Biochemist: The target is bacterial small ribosomal subunit protein bS16, with the sequence MVKIRLKRMGSKFRPVYKIVAADARAPRDGKIIEALGHYNPKTKELVLNKELVSKWLSLGAKPTDTVTSLLKKQK

The starting antibody Fv, numbered sequentially along each chain, is VH: QVQLVQSGAEVRKPGASVTVSCKTSGYTFLTYNIVWVRQAPGQGLEWMGVILTRSDFPYFAQKFKGRVTLTRDTSTSTVFMELSSLRSDDTAIYYCARDYTGSSGGKSKFKIDFWGQGTLVTVSS VL: DIVMTQSPLSLPVTPGEAASISCRSSQSLLLFFGLILLDWYLQKPGQSPQLLIYLVSNRFTGVPHRFSGSGSGTEFTLKISRVEAEDVGVYYCMQKYKGHTFGQGTKVEIK

Computed backbone of the complex, before any changes:
Amino acid sequence: MVKIRLKRMGSKFRPVYKIVAADARAPRDGKIIEALGHYNPKTKELVLNKELVSKWLSLGAKPTDTVTSLLKKQK
Amino acid sequence: QVQLVQSGAEVRKPGASVTVSCKTSGYTFLTYNIVWVRQAPGQGLEWMGVILTRSDFPYFAQKFKGRVTLTRDTSTSTVFMELSSLRSDDTAIYYCARDYTGSSGGKSKFKIDFWGQGTLVTVSS
Amino acid sequence: DIVMTQSPLSLPVTPGEAASISCRSSQSLLLFFGLILLDWYLQKPGQSPQLLIYLVSNRFTGVPHRFSGSGSGTEFTLKISRVEAEDVGVYYCMQKYKGHTFGQGTKVEIK
């Protein structure tokens, strides 16, 4: 099973996230399958590779609730 | 020229396994995933699964989970589909096809454009 | 699982006449970002399937303009404005929204 989730990056005081496809059985800090974008919660900047996200969703990847909320903001 | 060339016809008894190869040429192997579709005699098309060639990660239709194995060999640009515990209703033509990974490009990149010639697998007692 | 239902399943036509094939999905195929992942394929007698239309209405390279696709939500249509003898075969719609599901096929033949 593959999830689409946030992976924390950056410093402990200025976290920035990658949006990633990862095996649900892998550790949260483990290897990712593919990077799909990034998100800065402070600036609200959200960058997505929409084609790649769409491909993963079509294969049955499950976004977390947080990622689902971010995807709904994109038009 | 883009080509997907499949291995030849196979005959198996129930309970056996079969492997079908799909050798690709004419494009960069890791820019496309490989989809597997089968067609029983006189029937329609049925999706079996896909292998993500860049990550070596397979997805399967629920019907085939546990019986299908998808692997790839990047050095030969070849994908292998193994179907185990064969039954007579697995008699079908098996096709491979390529699907763009979506790593770049626009809407024109969402297509399954080139198909192999098909491999007949016959399962009979 | 998303079920794709085609109509009609058999379509005898006279060359030069128009043909219309419908495909209905059991749920909306509208993905995030406005994409509708629905394709049409033709399988000519004795051949592998070939792509005709992707993303509802985009003709694949080399597909004649007599083929057109349309639709939204759960209802999709393939039209052939003037059927030619080379158009015989079985037409399939396919959704790529969640997994992949083909319709049952529509056999087009010359009567």
């Amino acid at each position: 099973m593959v999830k689409i989730r946030l992976k924390r990056m950056g410093s402990k005081f200025r976290p920035v996230y990658k949006i990633v496809a990862a095996d649900a059985r892998a550790p949260r800090d483990g290897k990712i399958i593919e990077a799909l974008g990034h998100y800065n919660p402070k600036t609200k900047e959200l960058v997505l590779n929409k084609e790649l996200v769409s491909k993963w969703l079509s294969l049955g990847a499950k976004p977390t609730d947080t990622v689902t909320s971010l995807l709904k903001k994109q038009k | 020229q883009v080509q997907l060339v499949q291995s030849g016809a196979e005959v198996r008894k129930p309970g056996a396994s079969v492997t079908v190869s799909c050798k690709t040429s004419g494009y960069t192997f890791l820019t496309y995933n490989i989809v597997w579709v089968r067609q029983a005699p006189g029937q329609g098309l049925e999706w079996m699964g896909v292998i993500l060639t860049r990550s070596d990660f397979p997805y399967f239709a629920q019907k085939f989970k546990g019986r299908v194995t998808l692997t790839r060999d990047t050095s030969t640009s070849t994908v292998f589909m193994e179907l185990s515990s064969l039954r007579s209703d697995d008699t079908a033509i098996y096709y491979c096809a390529r699907d763009y990974t979506g790593s770049s490009g626009g809407k024109s990149k969402f297509k399954i454009d080139f198909w192999g010639q098909g491999t007949l697998v016959t399962v009979s007692s | 699982d998303i079920v794709m239902t085609q109509s009609p399943l058999s379509l005898p036509v006279t060359p030069g006449e128009a043909a219309s094939i419908s495909c209905r999905s059991s749920q909306s195929l509208l993905l995030f970002f406005g994409l509708i992942l629905l394709d049409w394929y033709l399988q000519k007698p004795g051949q592998s399937p070939q792509l005709l239309i992707y993303l509802v209405s985009n003709r694949f390279t080399g597909v004649p303009h007599r083929f057109s696709g349309s639709g939204s939500g759960t209802e999709f249509t393939l039209k052939i404005s003037r059927v030619e003898a080379e158009d015989v075969g079985v037409y399939y719609c396919m959704q790529k929204y969640k997994g992949h599901t083909f319709g049952q096929g529509t056999k087009v033949e010359i009567k």

How does it sit?

Structural biologist: All structures and binding outcomes here are computed predictions, not measurements. The Fv lies along the target's K50–L59 helix. Heavy-chain V50, L52, F57 and Y59 cover a hydrophobic patch of target V2, I33, W56 and L59, while heavy-chain D99 forms a salt bridge with target K55. Light-chain L31, F32 and F33 meet the helix's other flank.

Biochemist: Light-chain F32, in CDR-L1, rests against target L57, L71 and K72. Would F32Y tighten or loosen the grip?

Structural biologist: Neither, the prediction suggests, so the template stays. Tyrosine keeps all three contacts, and its hydroxyl seems to add little.

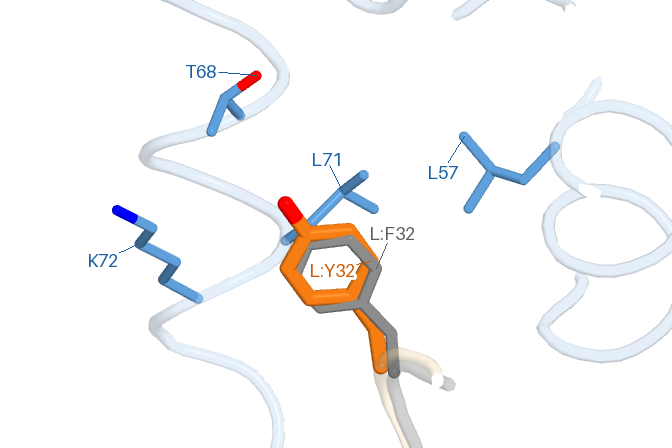
Light-chain F32Y near target L57, T68, L71 and K72, with the old side chain gray, the new one orange and target residues blue. Only one of the repeated predictions is pictured each time, with dashes for its possible hydrogen bonds; the text counts only contacts that most of the models share.

Biochemist: Rate F32V at the same spot: helps, hurts, or neutral?

Structural biologist: It is predicted to hurt. The variant finds no reliable placement, perhaps because valine is too short to reach the target's leucines.

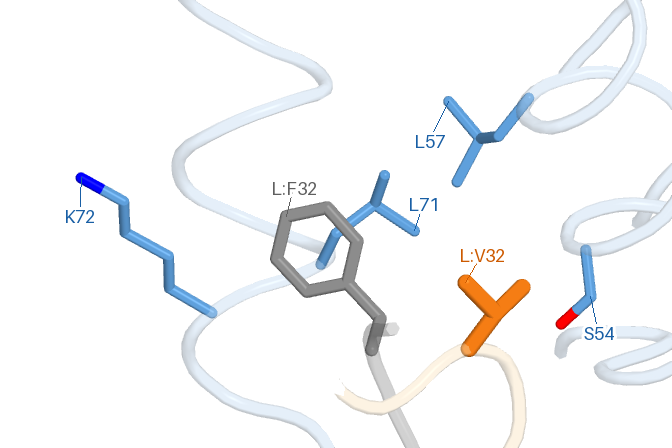
Light-chain F32V overlaid on the template's pose, near target S54, L57, L71 and K72.

Biochemist: Heavy-chain S103, in CDR-H3, grazes target N49 and L52. Does S103L disrupt the association?

Structural biologist: No, predicted association is about the same. Leucine settles against target L52, but that hydrophobic contact brings no clear gain, and serine stays.

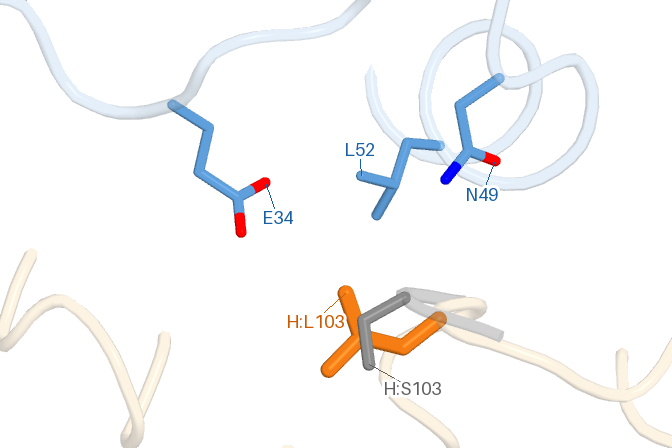
Heavy-chain S103L near target E34, N49 and L52.

Biochemist: Light-chain F33 nestles among target L48, K50, V53 and Q74. I'm worried F33M might wreck binding. Should I be?

Structural biologist: Yes, binding is predicted to worsen, and the docking becomes uncertain. Methionine is hydrophobic but flexible, and probably cannot replace the broad, rigid ring.

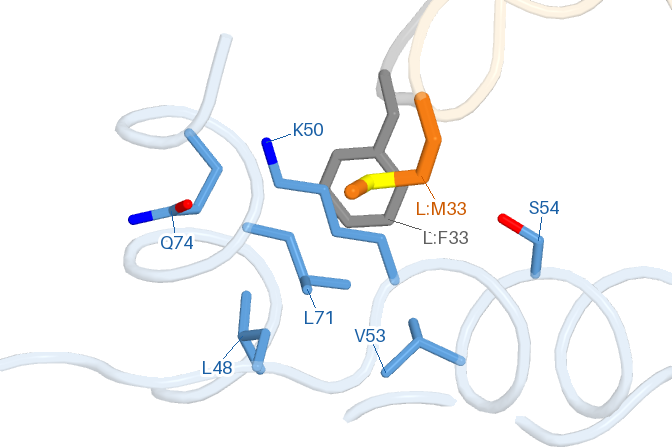
Light-chain F33M overlaid on the template's pose, near target L48, K50, V53 and Q74.

Biochemist: Light-chain Y97, in CDR-L3, only brushes target L57 and S58. Would Y97E firm up the hold or weaken it?

Structural biologist: Weaken it, in the model, leaving no dependable pose. Such slight contacts don't explain that, though a charge beside target L57 may be unwelcome.

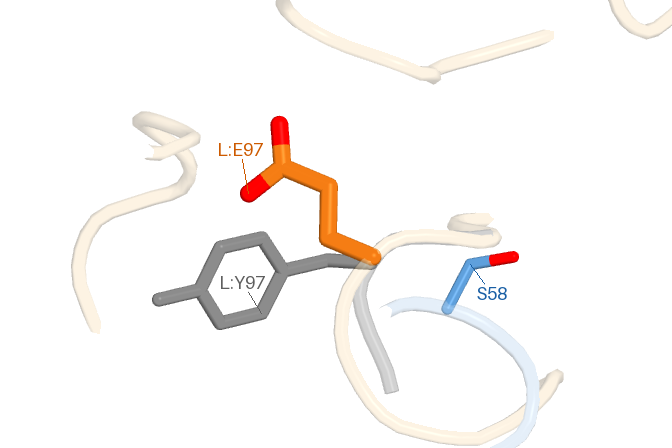
Light-chain Y97E overlaid on the template's pose, near target S58.

Biochemist: Back to heavy-chain S103, at the edge of target N49 and L52. How does S103D rate?

Structural biologist: It should hurt, and the modelled complex is unconvincing. Since serine and leucine both fit, I suspect the negative charge, close to the target's hydrophobic L52 and acidic E34.

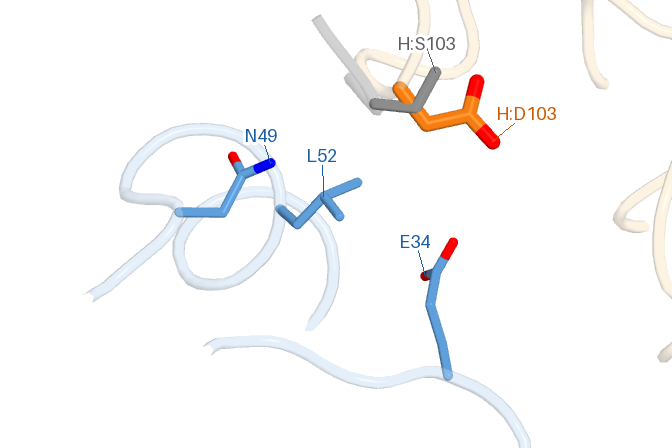
Heavy-chain S103D near target E34, N49 and L52.

Biochemist: Light-chain G99, in CDR-L3, shares a backbone-to-backbone hydrogen bond with target S58. Is G99N disruptive?

Structural biologist: Yes, predicted association suffers, with no trustworthy arrangement emerging. Such a close backbone approach may depend on glycine's small size or flexibility.

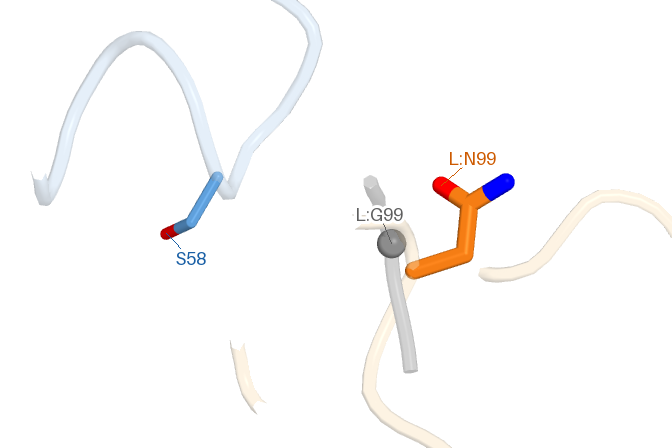
Light-chain G99N near target S58.

Biochemist: Should I worry about light-chain F32L, replacing the ring against target L57, L71 and K72?

Structural biologist: Yes, binding is expected to fall, and the pose is doubtful. With tyrosine tolerated but neither valine nor leucine, this site seems to need an aromatic ring.

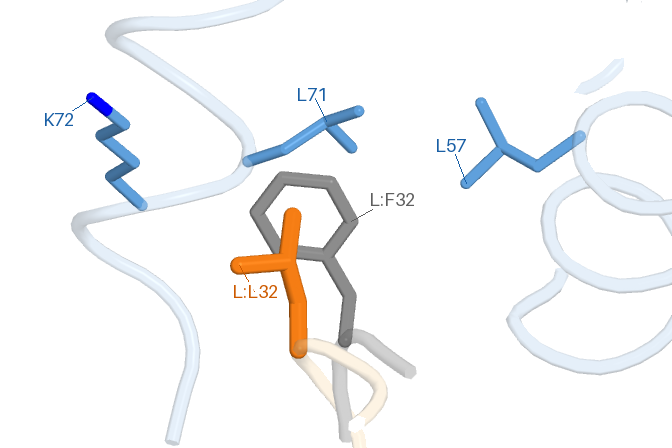
Light-chain F32L near target L57, L71 and K72.

Biochemist: Heavy-chain G102, in CDR-H3, skims target N49, E51 and L52. Tighter or looser with G102Q?

Structural biologist: Looser, by prediction, with no clear docking. A long side chain might crowd the helix, although the contacts don't establish that.

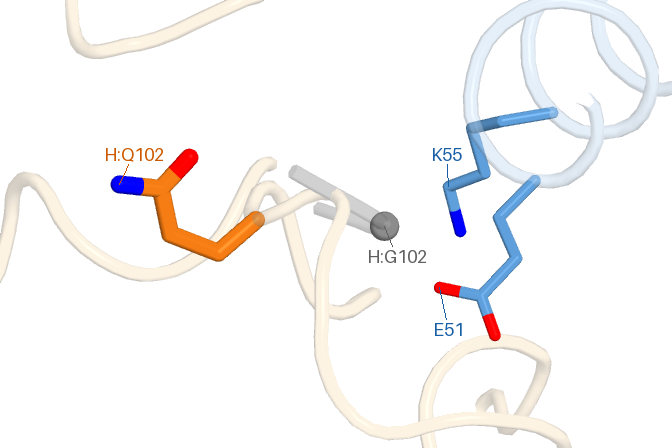
Heavy-chain G102Q near target E51 and K55.

Biochemist: Rate light-chain F33N, in the niche of target L48, K50, V53 and Q74.

Structural biologist: It hurts predicted binding, and the placement is again unreliable. Small, polar asparagine probably leaves target L48 and V53 poorly covered.

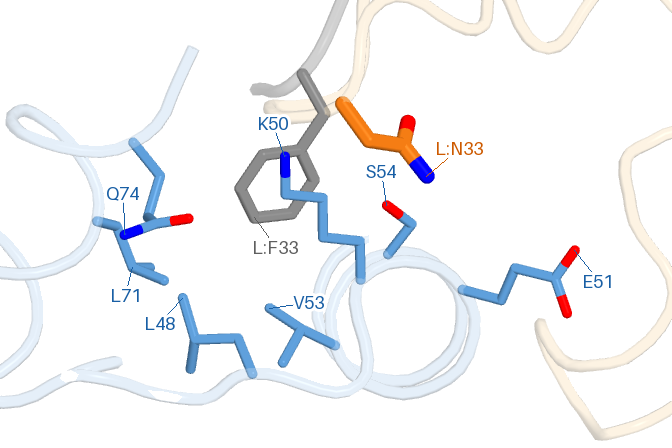
Light-chain F33N overlaid on the template's pose, near target L48, K50, V53 and Q74.

Biochemist: Does light-chain Y97L, on the fringe of target L57 and S58, disturb the association?

Structural biologist: No, it looks unaffected in the model, so tyrosine stays. Leucine makes the same faint contacts. The ring appears dispensable, which points to glutamate's charge or polarity as the earlier problem.

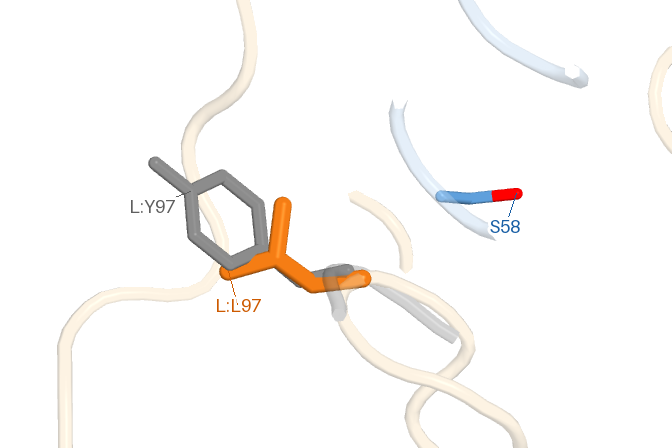
Light-chain Y97L near target S58.

Biochemist: Heavy-chain G102 again, just within reach of target N49, E51 and L52. Could G102T wreck things?

Structural biologist: No, it seems to leave predicted binding alone, and the template is unchanged. Threonine makes no lasting target contact, and heavy-chain L52 loses its contact with target L59. Apparently a compact residue fits where glutamine does not.

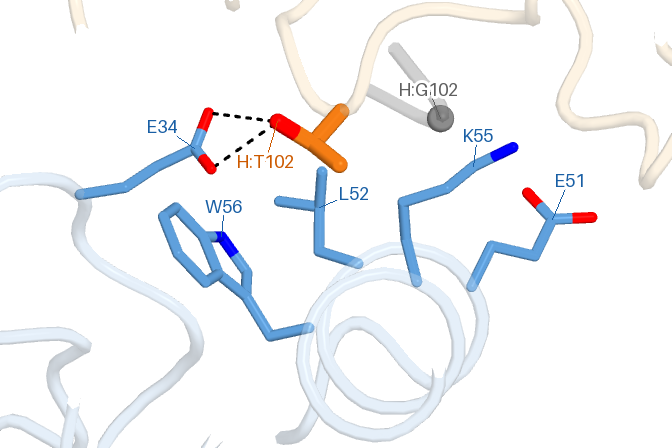
Heavy-chain G102T near target E34, E51, L52, K55 and W56.

Biochemist: Light-chain L31, in CDR-L1, leans on target S54 and L57. Would L31N tighten or loosen the grip?

Structural biologist: Tighten it, the prediction says, and this variant becomes the template. Asparagine hydrogen-bonds to target S54, plausibly a better match for that hydroxyl than leucine.

Elsewhere, heavy-chain S55 meets target I33, and light-chain G99 gains another hydrogen bond to target S58. Heavy-chain L52 loses target L59, and light-chain F32 loses target L57, so the gain may partly reflect a resettled interface.

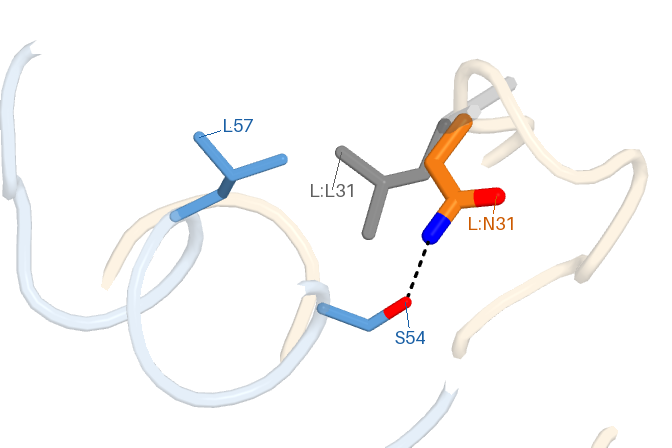
Light-chain L31N near target S54 and L57.

Biochemist: Heavy-chain T101, in CDR-H3, hydrogen-bonds to target E34. Does T101V help, hurt, or do neither?

Structural biologist: It helps predicted binding greatly and joins L31N in the template. Valine gives up the hydrogen bond and lies against target E51, L52 and K55. Replacing the hydroxyl with a methyl likely suits that leucine and the carbon stems of its charged neighbors.

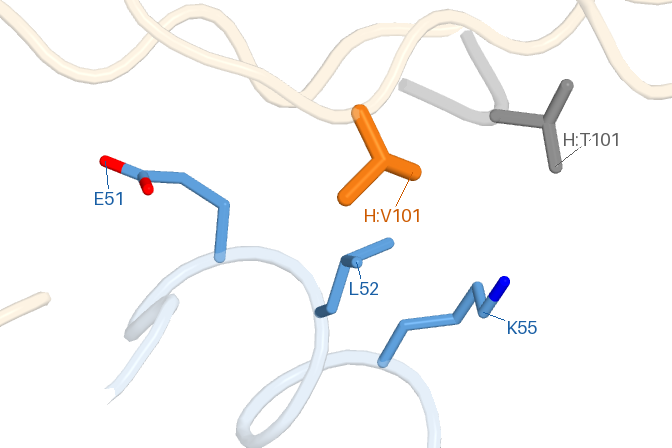
Heavy-chain T101V near target E51, L52 and K55, with the earlier binder overlaid on the variant's pose.

Biochemist: Heavy-chain S55, in CDR-H2, only lightly touches target I33 in this template. Does S55Q disrupt the association?

Structural biologist: No, association is predicted to improve, and the swap is kept. Glutamine lies against target I33 and hydrogen-bonds to target E34. Its extra length probably lets one side chain serve both.

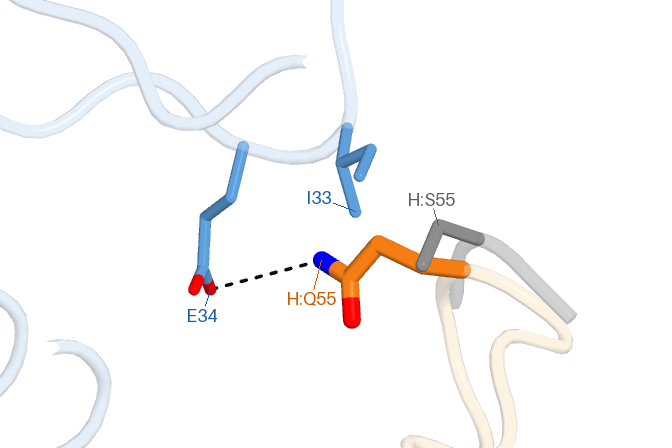
Heavy-chain S55Q near target I33 and E34.

Biochemist: Which design comes out best overall?

Structural biologist: The one with light-chain L31N and heavy-chain S55Q/T101V. It is predicted to bind far better than the start, with a confidently modelled interface. Its sequence is VH: QVQLVQSGAEVRKPGASVTVSCKTSGYTFLTYNIVWVRQAPGQGLEWMGVILTRQDFPYFAQKFKGRVTLTRDTSTSTVFMELSSLRSDDTAIYYCARDYVGSSGGKSKFKIDFWGQGTLVTVSS VL: DIVMTQSPLSLPVTPGEAASISCRSSQSLLNFFGLILLDWYLQKPGQSPQLLIYLVSNRFTGVPHRFSGSGSGTEFTLKISRVEAEDVGVYYCMQKYKGHTFGQGTKVEIK

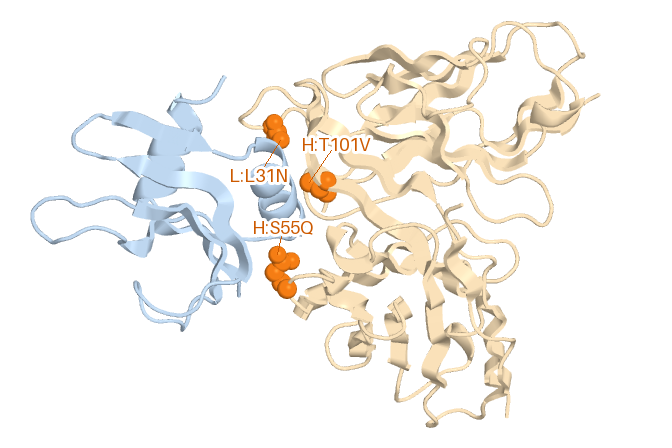
The final complex, with the target pale blue, the binder pale orange and the side chains that differ from the start as orange spheres.

Biochemist: So what does this target want from a binder?

Structural biologist: The predictions favor aromatic rings at light-chain 32 and 33, against target L57, L71, L48 and V53. They favor a compact hydrophobe at heavy-chain 101, by target E51 and K55, and neutral amides at light-chain 31 and heavy-chain 55 for target S54 and E34. Glycine at light-chain 99 keeps the backbone bond to target S58.

Heavy-chain W47, V50, L52, F57 and Y59 cover the hydrophobic patch around target W56 and L59, while heavy-chain S108 and F110 meet target E51, though no variant probes those positions.

The predictions argue against removing either CDR-L1 ring, putting asparagine at light-chain 99 or glutamine at heavy-chain 102, and placing acidic residues at heavy-chain 103 or light-chain 97.